Designing a minibinder against a Sphingobacterium helix-turn-helix regulator

The chemical problem at this site is that hydrophobic patches lie among charged side chains and exposed loop backbone. A binder has to cover the greasy parts while giving the polar groups a substitute for the water they lose. The target was a helix-turn-helix transcriptional regulator from Sphingobacterium, and the binder was an 84-residue, three-helix miniprotein. All structures and binding effects here were computed, and none was measured.

Target sequence: MEKITKFSLYSINKIKYRRCVCGKSAYQLALDIKKSKNYISSAENPNSPNRINIADYPLIADELGCEIDDITPPDDWQVSDSHDKVDKVVVSLSDPAFVLEVLEGIKASPKAEVLEDLDKLYKHLSTKDANEKAVIKKVWEEFRKN

Starting binder: MSSREAERIVRALERLAELLGDFDNVIADEFLIVLFKLHFILRSEGDEESRRLARRVGRLIRRGERVRARKLAELEREEERAAR

The predicted pose of the binder on its target:
Amino acid sequence: MEKITKFSLYSINKIKYRRCVCGKSAYQLALDIKKSKNYISSAENPNSPNRINIADYPLIADELGCEIDDITPPDDWQVSDSHDKVDKVVVSLSDPAFVLEVLEGIKASPKAEVLEDLDKLYKHLSTKDANEKAVIKKVWEEFRKN
Amino acid sequence: MSSREAERIVRALERLAELLGDFDNVIADEFLIVLFKLHFILRSEGDEESRRLARRVGRLIRRGERVRARKLAELEREEERAAR
């Protein structure tokens, strides 16, 4: 597990929360802010020293429909809290506490969004991935039913 | 969504995970957001069957996160070797 500043870790976890509320994958957020495809996912990787550059925070906040203050530490943090290095404990998408927090932030069921996401998966696969594509189509059909 | 529909979806996604194998990082990211949204839908139903299905989806999420972390670590090691 890598070490990172408390400031960077706080912001990475808040950005992860906000992108999940918006229903965006790490890949999609990276594209939306015109960064490399792995920029966000690398920052979210506990085994990577990479972080999200503070210069990108305005674009990220705008894209996620929030304020910079929503993804930066509170003003009352001590200097040591902002500079001390800690284990890069990035929240898991399967963590029950995280899921409940996102539930409070989401206003509507993401069923329609899942159809778009499955279409993206389908398009990422080649003609050689016929079995995978068939499974995606089955999932798509099940979600489409009322 | 019915419990039967949900179980068919979860089984299909479990099959998809096996078929994708050691998938690249972009596919992992797009798969993870689908799994997360399904996890959210199942957790919001509140019944015991949906919670059981949500736990199955949680295992897929953890697998996908491990694959993503491994692929990124491989890319970073390659970049470090190439750096001059």

Edited residues always belong to the binder, and the partners they touch belong to the target. The starting design served as the first running best.

Trial 1 was R8I/N25K/L38Y. Arg8 had formed a salt bridge with target Glu142, Asn25 had hydrogen bonded to Asn38 and Ser41, and Leu38 had grazed Phe143. One would expect this variant to bind far more weakly than the running best. It could not be placed reliably on the target. Losing those polar pairings may have mattered, but no single edit could be blamed.

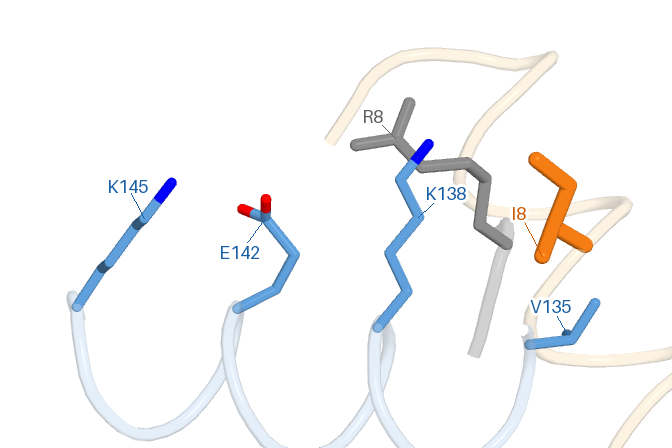
R8I is shown near target Lys138, Glu142 and Lys145, with the old side chain gray, the new one orange and target residues blue. These views use one predicted model apiece and draw its polar contacts as dashes; the text goes by what most predictions agree on, which may be fewer bonds.

Trial 2 was L20S/F40R. Leu20 had rested against target Glu132, and Phe40 against Leu103, Ile106 and Pro110. Carrying these edits, the modelled complex appeared far less stable than the running best. No convincing binding mode emerged, plausibly because arginine brought a charge into a hydrophobic patch.

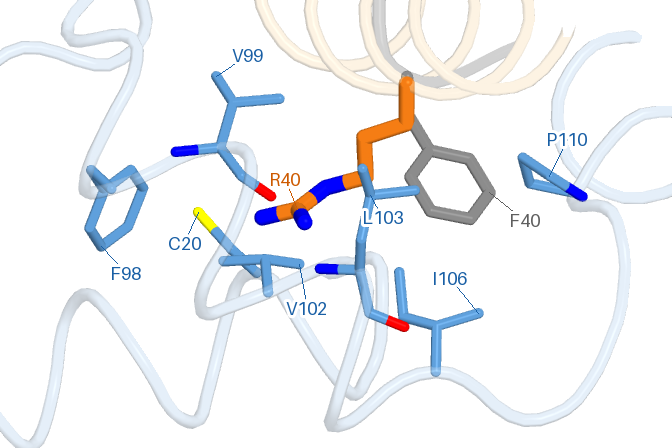
F40R is overlaid on the earlier design's pose beside target Leu103, Ile106 and Pro110.

Trial 3 was I33R/V34L/E76Q. Ile33 had lain along target Gly23 to Ser25 and Asp117, Val34 had touched Asp117 and Leu118, and Glu76 had hydrogen bonded to Ser42, Ser48 and Asn50. Per the model, the edits probably lowered affinity sharply. The binder's position became uncertain. Longer side chains may have crowded the middle of helix 2, although Glu76 also lost its charge.

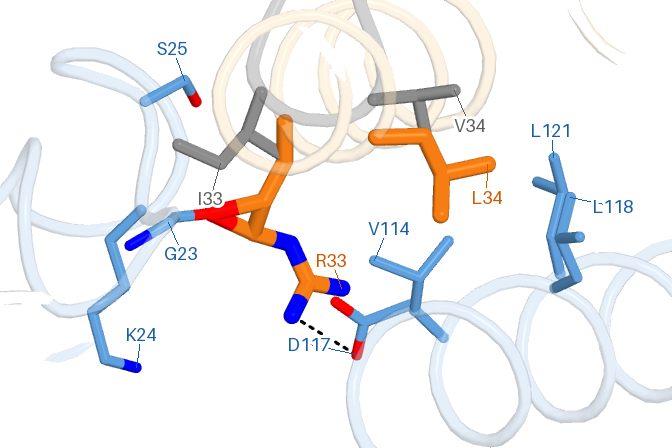
I33R and V34L are shown with target Gly23, Lys24, Ser25, Asp117 and Leu118.

Trial 4 was L13V/E30I/H39Q. Leu13 had touched target Val139, Glu30 had hydrogen bonded to Ser25 while leaning on Tyr27 and Lys120, and His39 had met Val99. Much weaker binding than the running best was expected, with no dependable structure to inspect. Isoleucine's side chain cannot hydrogen bond and valine has less reach than leucine, either of which could have contributed.

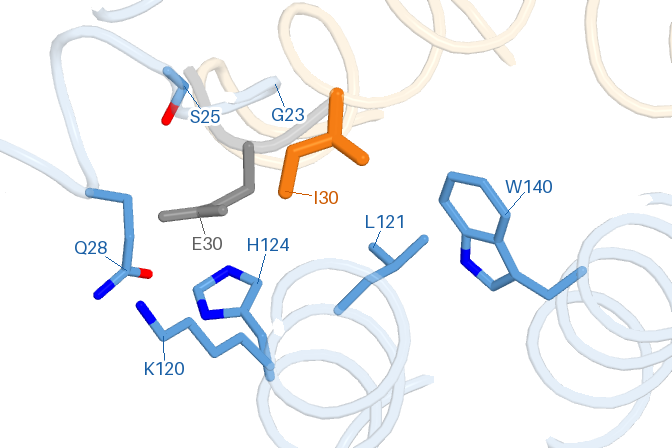
E30I is shown near target Ser25, Lys120, Leu121 and His124.

Trial 5 was I9F/D29R. Ile9 had sat against target Glu142 and Phe143, and Asp29 had hydrogen bonded to the backbone of Tyr27. The computed complex looked far less stable than the running best, and its geometry was unresolved. Aspartate can accept a hydrogen bond from a backbone NH, a job arginine probably could not take over.

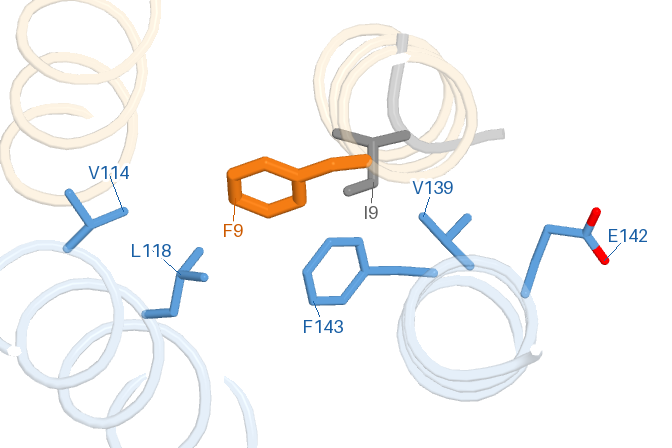
I9F is shown with target Val139, Glu142 and Phe143.

Trial 6 was R8Q/F36H. Arg8 had paired with target Glu142, while Phe36 had nestled among Cys20, Leu93, Phe98 and Val102. The model indicated a probable large drop in affinity and offered no trustworthy arrangement. A smaller, polar histidine likely suited that pocket poorly, and the charge at position 8 was gone too.

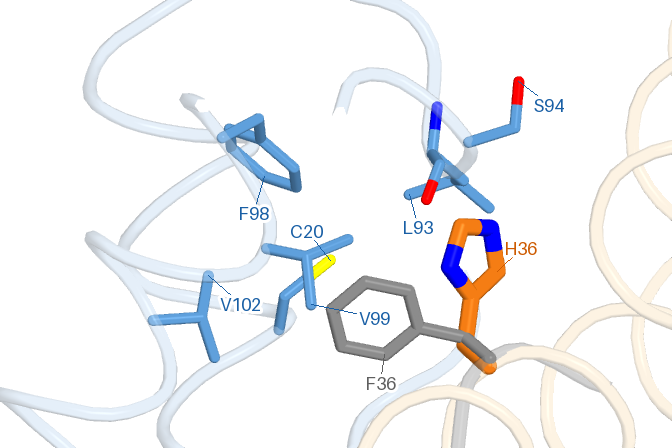
F36H is overlaid on the earlier pose among target Cys20, Leu93, Phe98 and Val102.

Trial 7 was E5R/V26E/H39Q. Glu5 had sat near the similarly charged target Glu142, Val26 had touched Tyr27, Lys37 and His124, and His39 had contacted Val99. One would expect this variant to bind more tightly, and it became the running best, with all three edits carried forward. Arg5 lay against Glu142, Lys145 and Asn146 and hydrogen bonded to the Asn146 backbone. Glu26 kept valine's neighbours and added a salt bridge to target Lys37. Gln39 retained Val99 and hydrogen bonded to the Leu93 backbone. Better charge matching plausibly outweighed some packing lost elsewhere. H39Q had also been in trial 4, so its own contribution remained unclear.

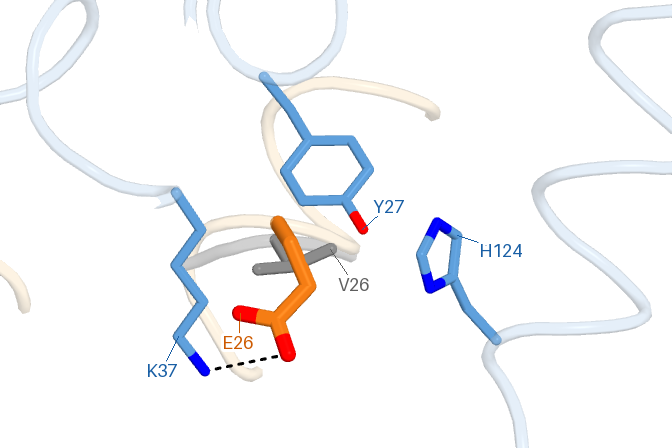
V26E is shown with target Tyr27, Lys37 and His124.

Trial 8 was L20E/R70E. Leu20 had contacted target Glu132, and Arg70 had only brushed Asn47. With these edits, the predicted complex appeared far less stable than the new running best. Neither glutamate held a consistent contact. Replacing a hydrophobic contact with an acid near Glu132 probably introduced repulsion, though R70E could also have contributed.

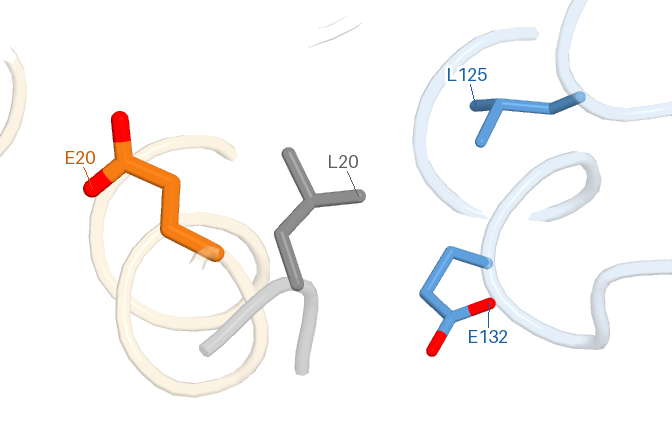
L20E is shown near target Leu125 and Glu132.

Trial 9 was R43F/E65L. Arg43 had skimmed target Val99, and Glu65 had hydrogen bonded to Ser92 and the backbone of Leu93. Per the model, affinity probably fell steeply. The binder found no well-defined position, perhaps because leucine left the polar groups of that loop without a partner.

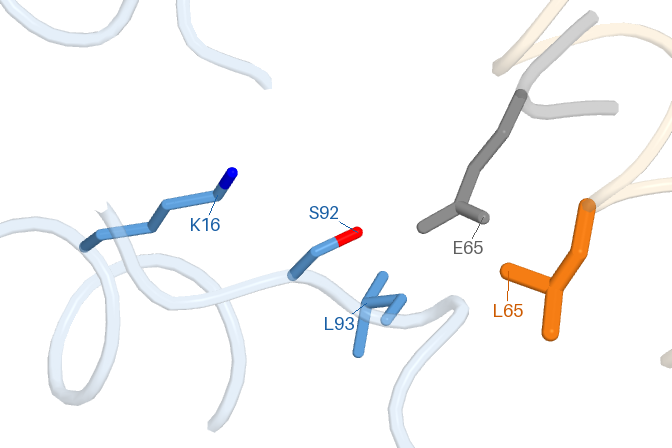
E65L is shown with target Lys16, Ser92 and Leu93.

Trial 10 was E26K/D29S/I33T. Glu26 had paired with target Lys37, Asp29 had bonded to the Tyr27 backbone, and Ile33 had covered Gly23 to Ser25. This variant would be expected to bind far more weakly than the running best. Its placement was unreliable, but lysine facing lysine, a shorter hydrogen bond partner and less hydrophobic cover were all plausible costs.

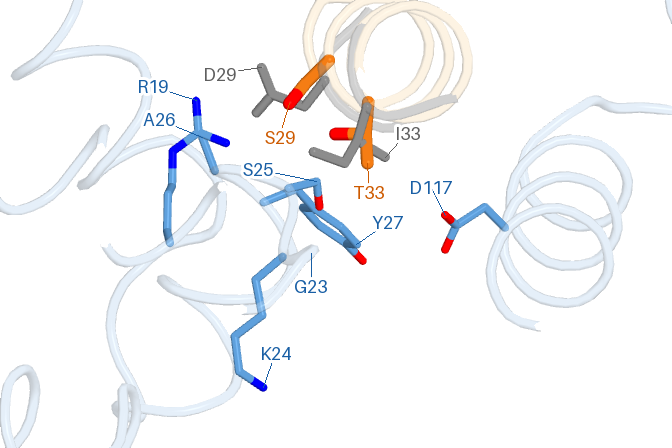
I33T and D29S are overlaid on the earlier pose along target Gly23 to Tyr27.

Trial 11 was I9R/I27V/E30T. Ile9 had touched target Glu142 and Phe143, Ile27 had met Leu125, and Glu30 had bonded to Ser25 while contacting Tyr27 and Leu121. The modelled complex seemed much less stable than the running best. Arg9 kept only Phe143, Val27 touched Leu121, His124 and Leu125, and Thr30 kept only Leu121. Binder Arg5 also lost its packing against Glu142 and Lys145. A disturbed helix 1 and the missing Ser25 bond were likely reasons.

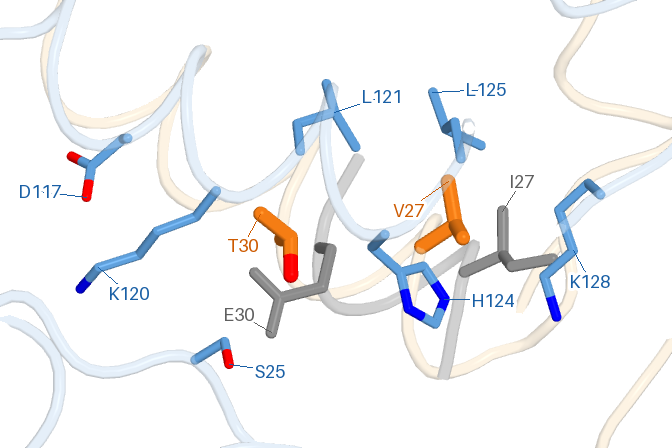
E30T and I27V are shown with target Ser25, Leu121, His124 and Leu125.

Trial 12 was R5G/L20I/F40Y. Arg5 had engaged target Glu142, Lys145 and Asn146, Leu20 had touched Glu132, and Phe40 had covered Leu103, Ile106 and Pro110. The model suggested that affinity was about unchanged, and the edits were not kept. Tyr40 preserved the ring's contacts, Gly5 made scant contact, and Ile20 made none consistently. Binder Met1 and Ser2 picked up Asn146, which may have compensated. Arginine at position 5 thus seemed dispensable in this combination.

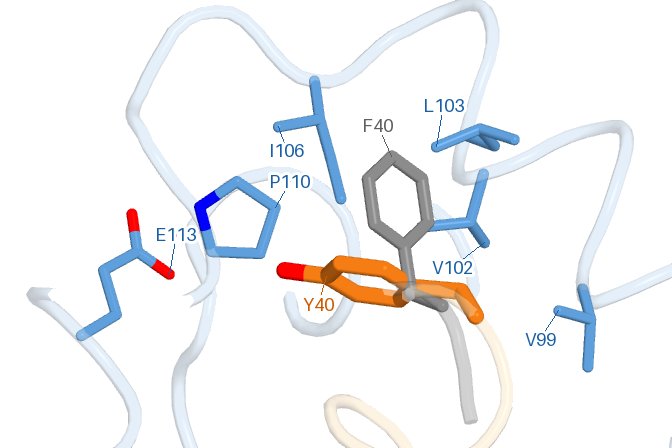
F40Y is shown with target Leu103, Ile106 and Pro110.

Trial 13 was A12G/L38E/I41V. Ala12 had lightly touched target Val135 and Val139, Leu38 had grazed Phe143, and Ile41 had pressed against Pro110, Lys111 and Phe143. One would expect far weaker binding than with the running best. No credible complex was obtained. Glycine may have loosened helix 1, or an acid and a shortened side chain may have spoiled the hydrophobic surroundings of Phe143.

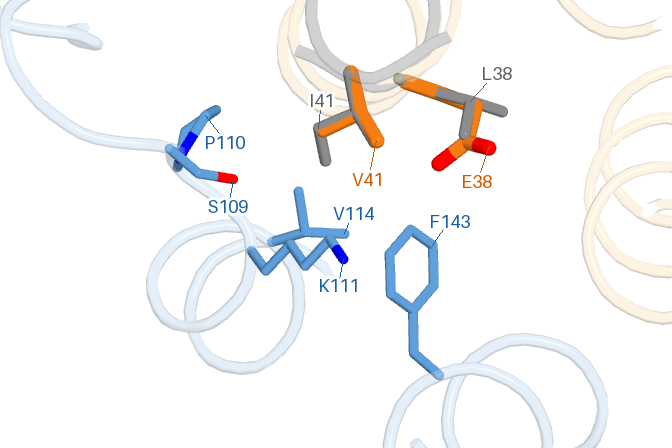
I41V and L38E are overlaid on the earlier pose near target Pro110, Lys111 and Phe143.

Trial 14 was I61H/L72N/A73L, all in helix 3. Ile61 had contacted target Leu93 and Ser94, Leu72 had spanned Asn38, Ser41, Ser42 and Asn45, and Ala73 had just reached Asn45 and Asn47. The computed complex appeared far less stable than the running best, with no settled orientation. Nonpolar packing at positions 61 and 72 may have been useful even against largely polar partners.

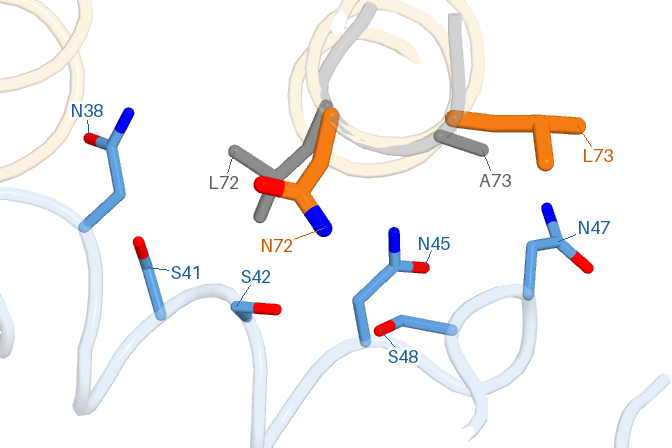
L72N and A73L are overlaid on the earlier pose beside target Asn38, Ser41, Ser42 and Asn45.

Trial 15 was K37V/A69S. The binder's Lys37 had formed salt bridges with target Glu113 and Asp117, hydrogen bonded to the Gly23 backbone, and lain against Pro110 and Val114. Ala69 had bonded through its backbone to Asn45. Per the model, the pair probably cut affinity greatly, and the binding geometry was left in doubt. Since serine could retain a backbone bond, the loss of lysine's reach and charge was the likelier cause.

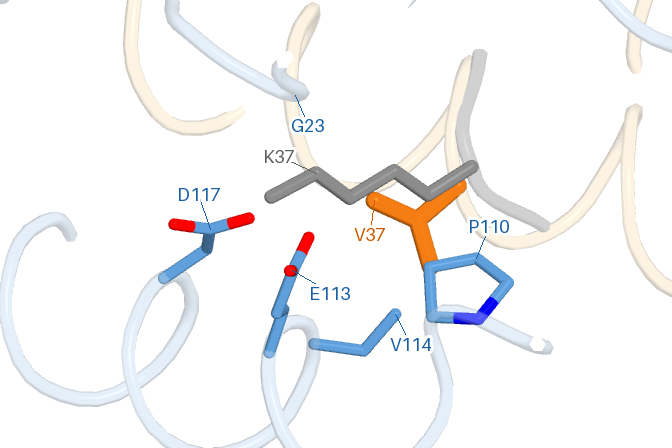
K37V is overlaid on the earlier pose with target Gly23, Glu113 and Asp117.

Trial 16 was F40V/S44E. Phe40 had covered target Leu103, Ile106 and Pro110, while Ser44 had scarcely reached Leu103. This variant was expected to bind more tightly, and it became the running best. Val40 kept Leu103 and Pro110 but gave up Ile106, Glu44 settled against Leu103, and binder Arg43 gained contact with Pro96. A smaller hydrophobe may have let this end of helix 2 seat better, or glutamate's longer side chain may have supplied the gain. Neither edit was tried alone.

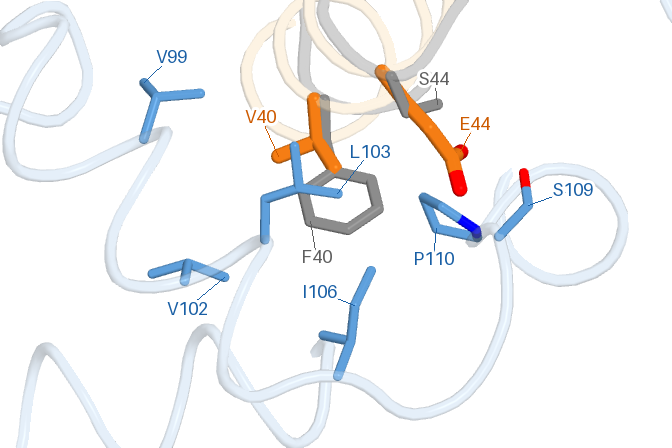
F40V and S44E are shown with target Val99, Leu103, Ile106 and Pro110.

Trial 17 was K37H/L72T. Binder Lys37 had still bridged target Glu113 and Asp117 and bonded to Gly23, and Leu72 had touched Asn38 and Ser41. Carrying these edits, the predicted complex appeared less stable than the running best. His37 hydrogen bonded to Asp117 and the Cys20 backbone but formed no salt bridge, Thr72 touched Ser42, and binder Ile33 lost Gly23. A mostly neutral histidine probably replaced only part of what lysine had offered.

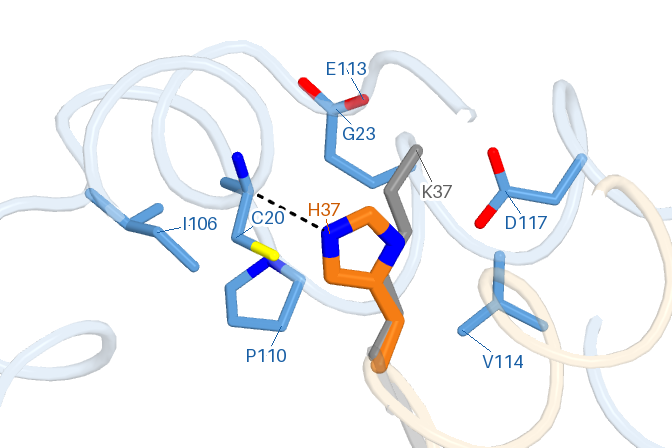
K37H is shown with target Cys20, Gly23, Glu113 and Asp117.

The best design overall came from trial 16. It carried E5R/V26E/H39Q/F40V/S44E and was predicted to bind far better than the start, with a confidently modelled interface.

Final binder: MSSRRAERIVRALERLAELLGDFDNEIADEFLIVLFKLQVILREEGDEESRRLARRVGRLIRRGERVRARKLAELEREEERAAR

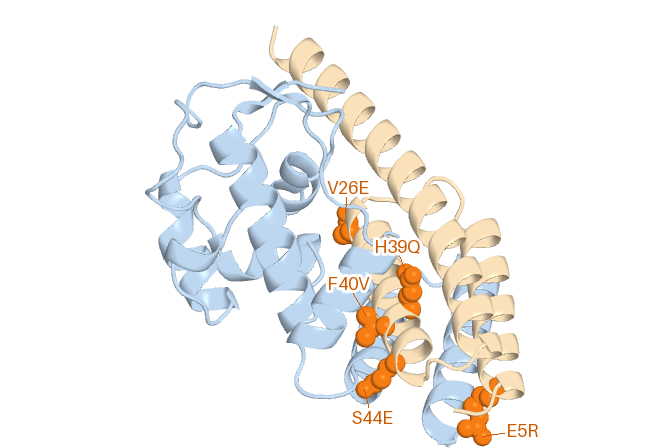
The whole final complex is shown with the target pale blue, the binder pale orange and side chains that differ from the start as orange spheres.

Because edits always came in groups, the preferences at single positions are inferences. The predictions favored an interface centred on binder helix 2, with Phe36 in the hydrophobic pocket, aliphatic residues at 33, 34 and 41, and an uncharged, largely nonpolar residue at 40, best as valine alongside Glu44. They favored matched polar groups around that core: Lys37 between target Glu113 and Asp117, Glu26 facing target Lys37, and Asp29, Glu30 and Gln39 hydrogen bonding to Tyr27, Ser25 and Leu93, respectively.

On the flanking helices, the predictions favored Arg8 and a non-acidic residue at 5 near target Glu142, aliphatic side chains at 9, 13, 20, 61 and 72, and hydrogen bonding glutamates at 65 and 76. They went against combinations that put charge into hydrophobic patches, brought in new like-charge neighbours, enlarged positions 33 and 34, or took away the partners of the target's exposed backbone.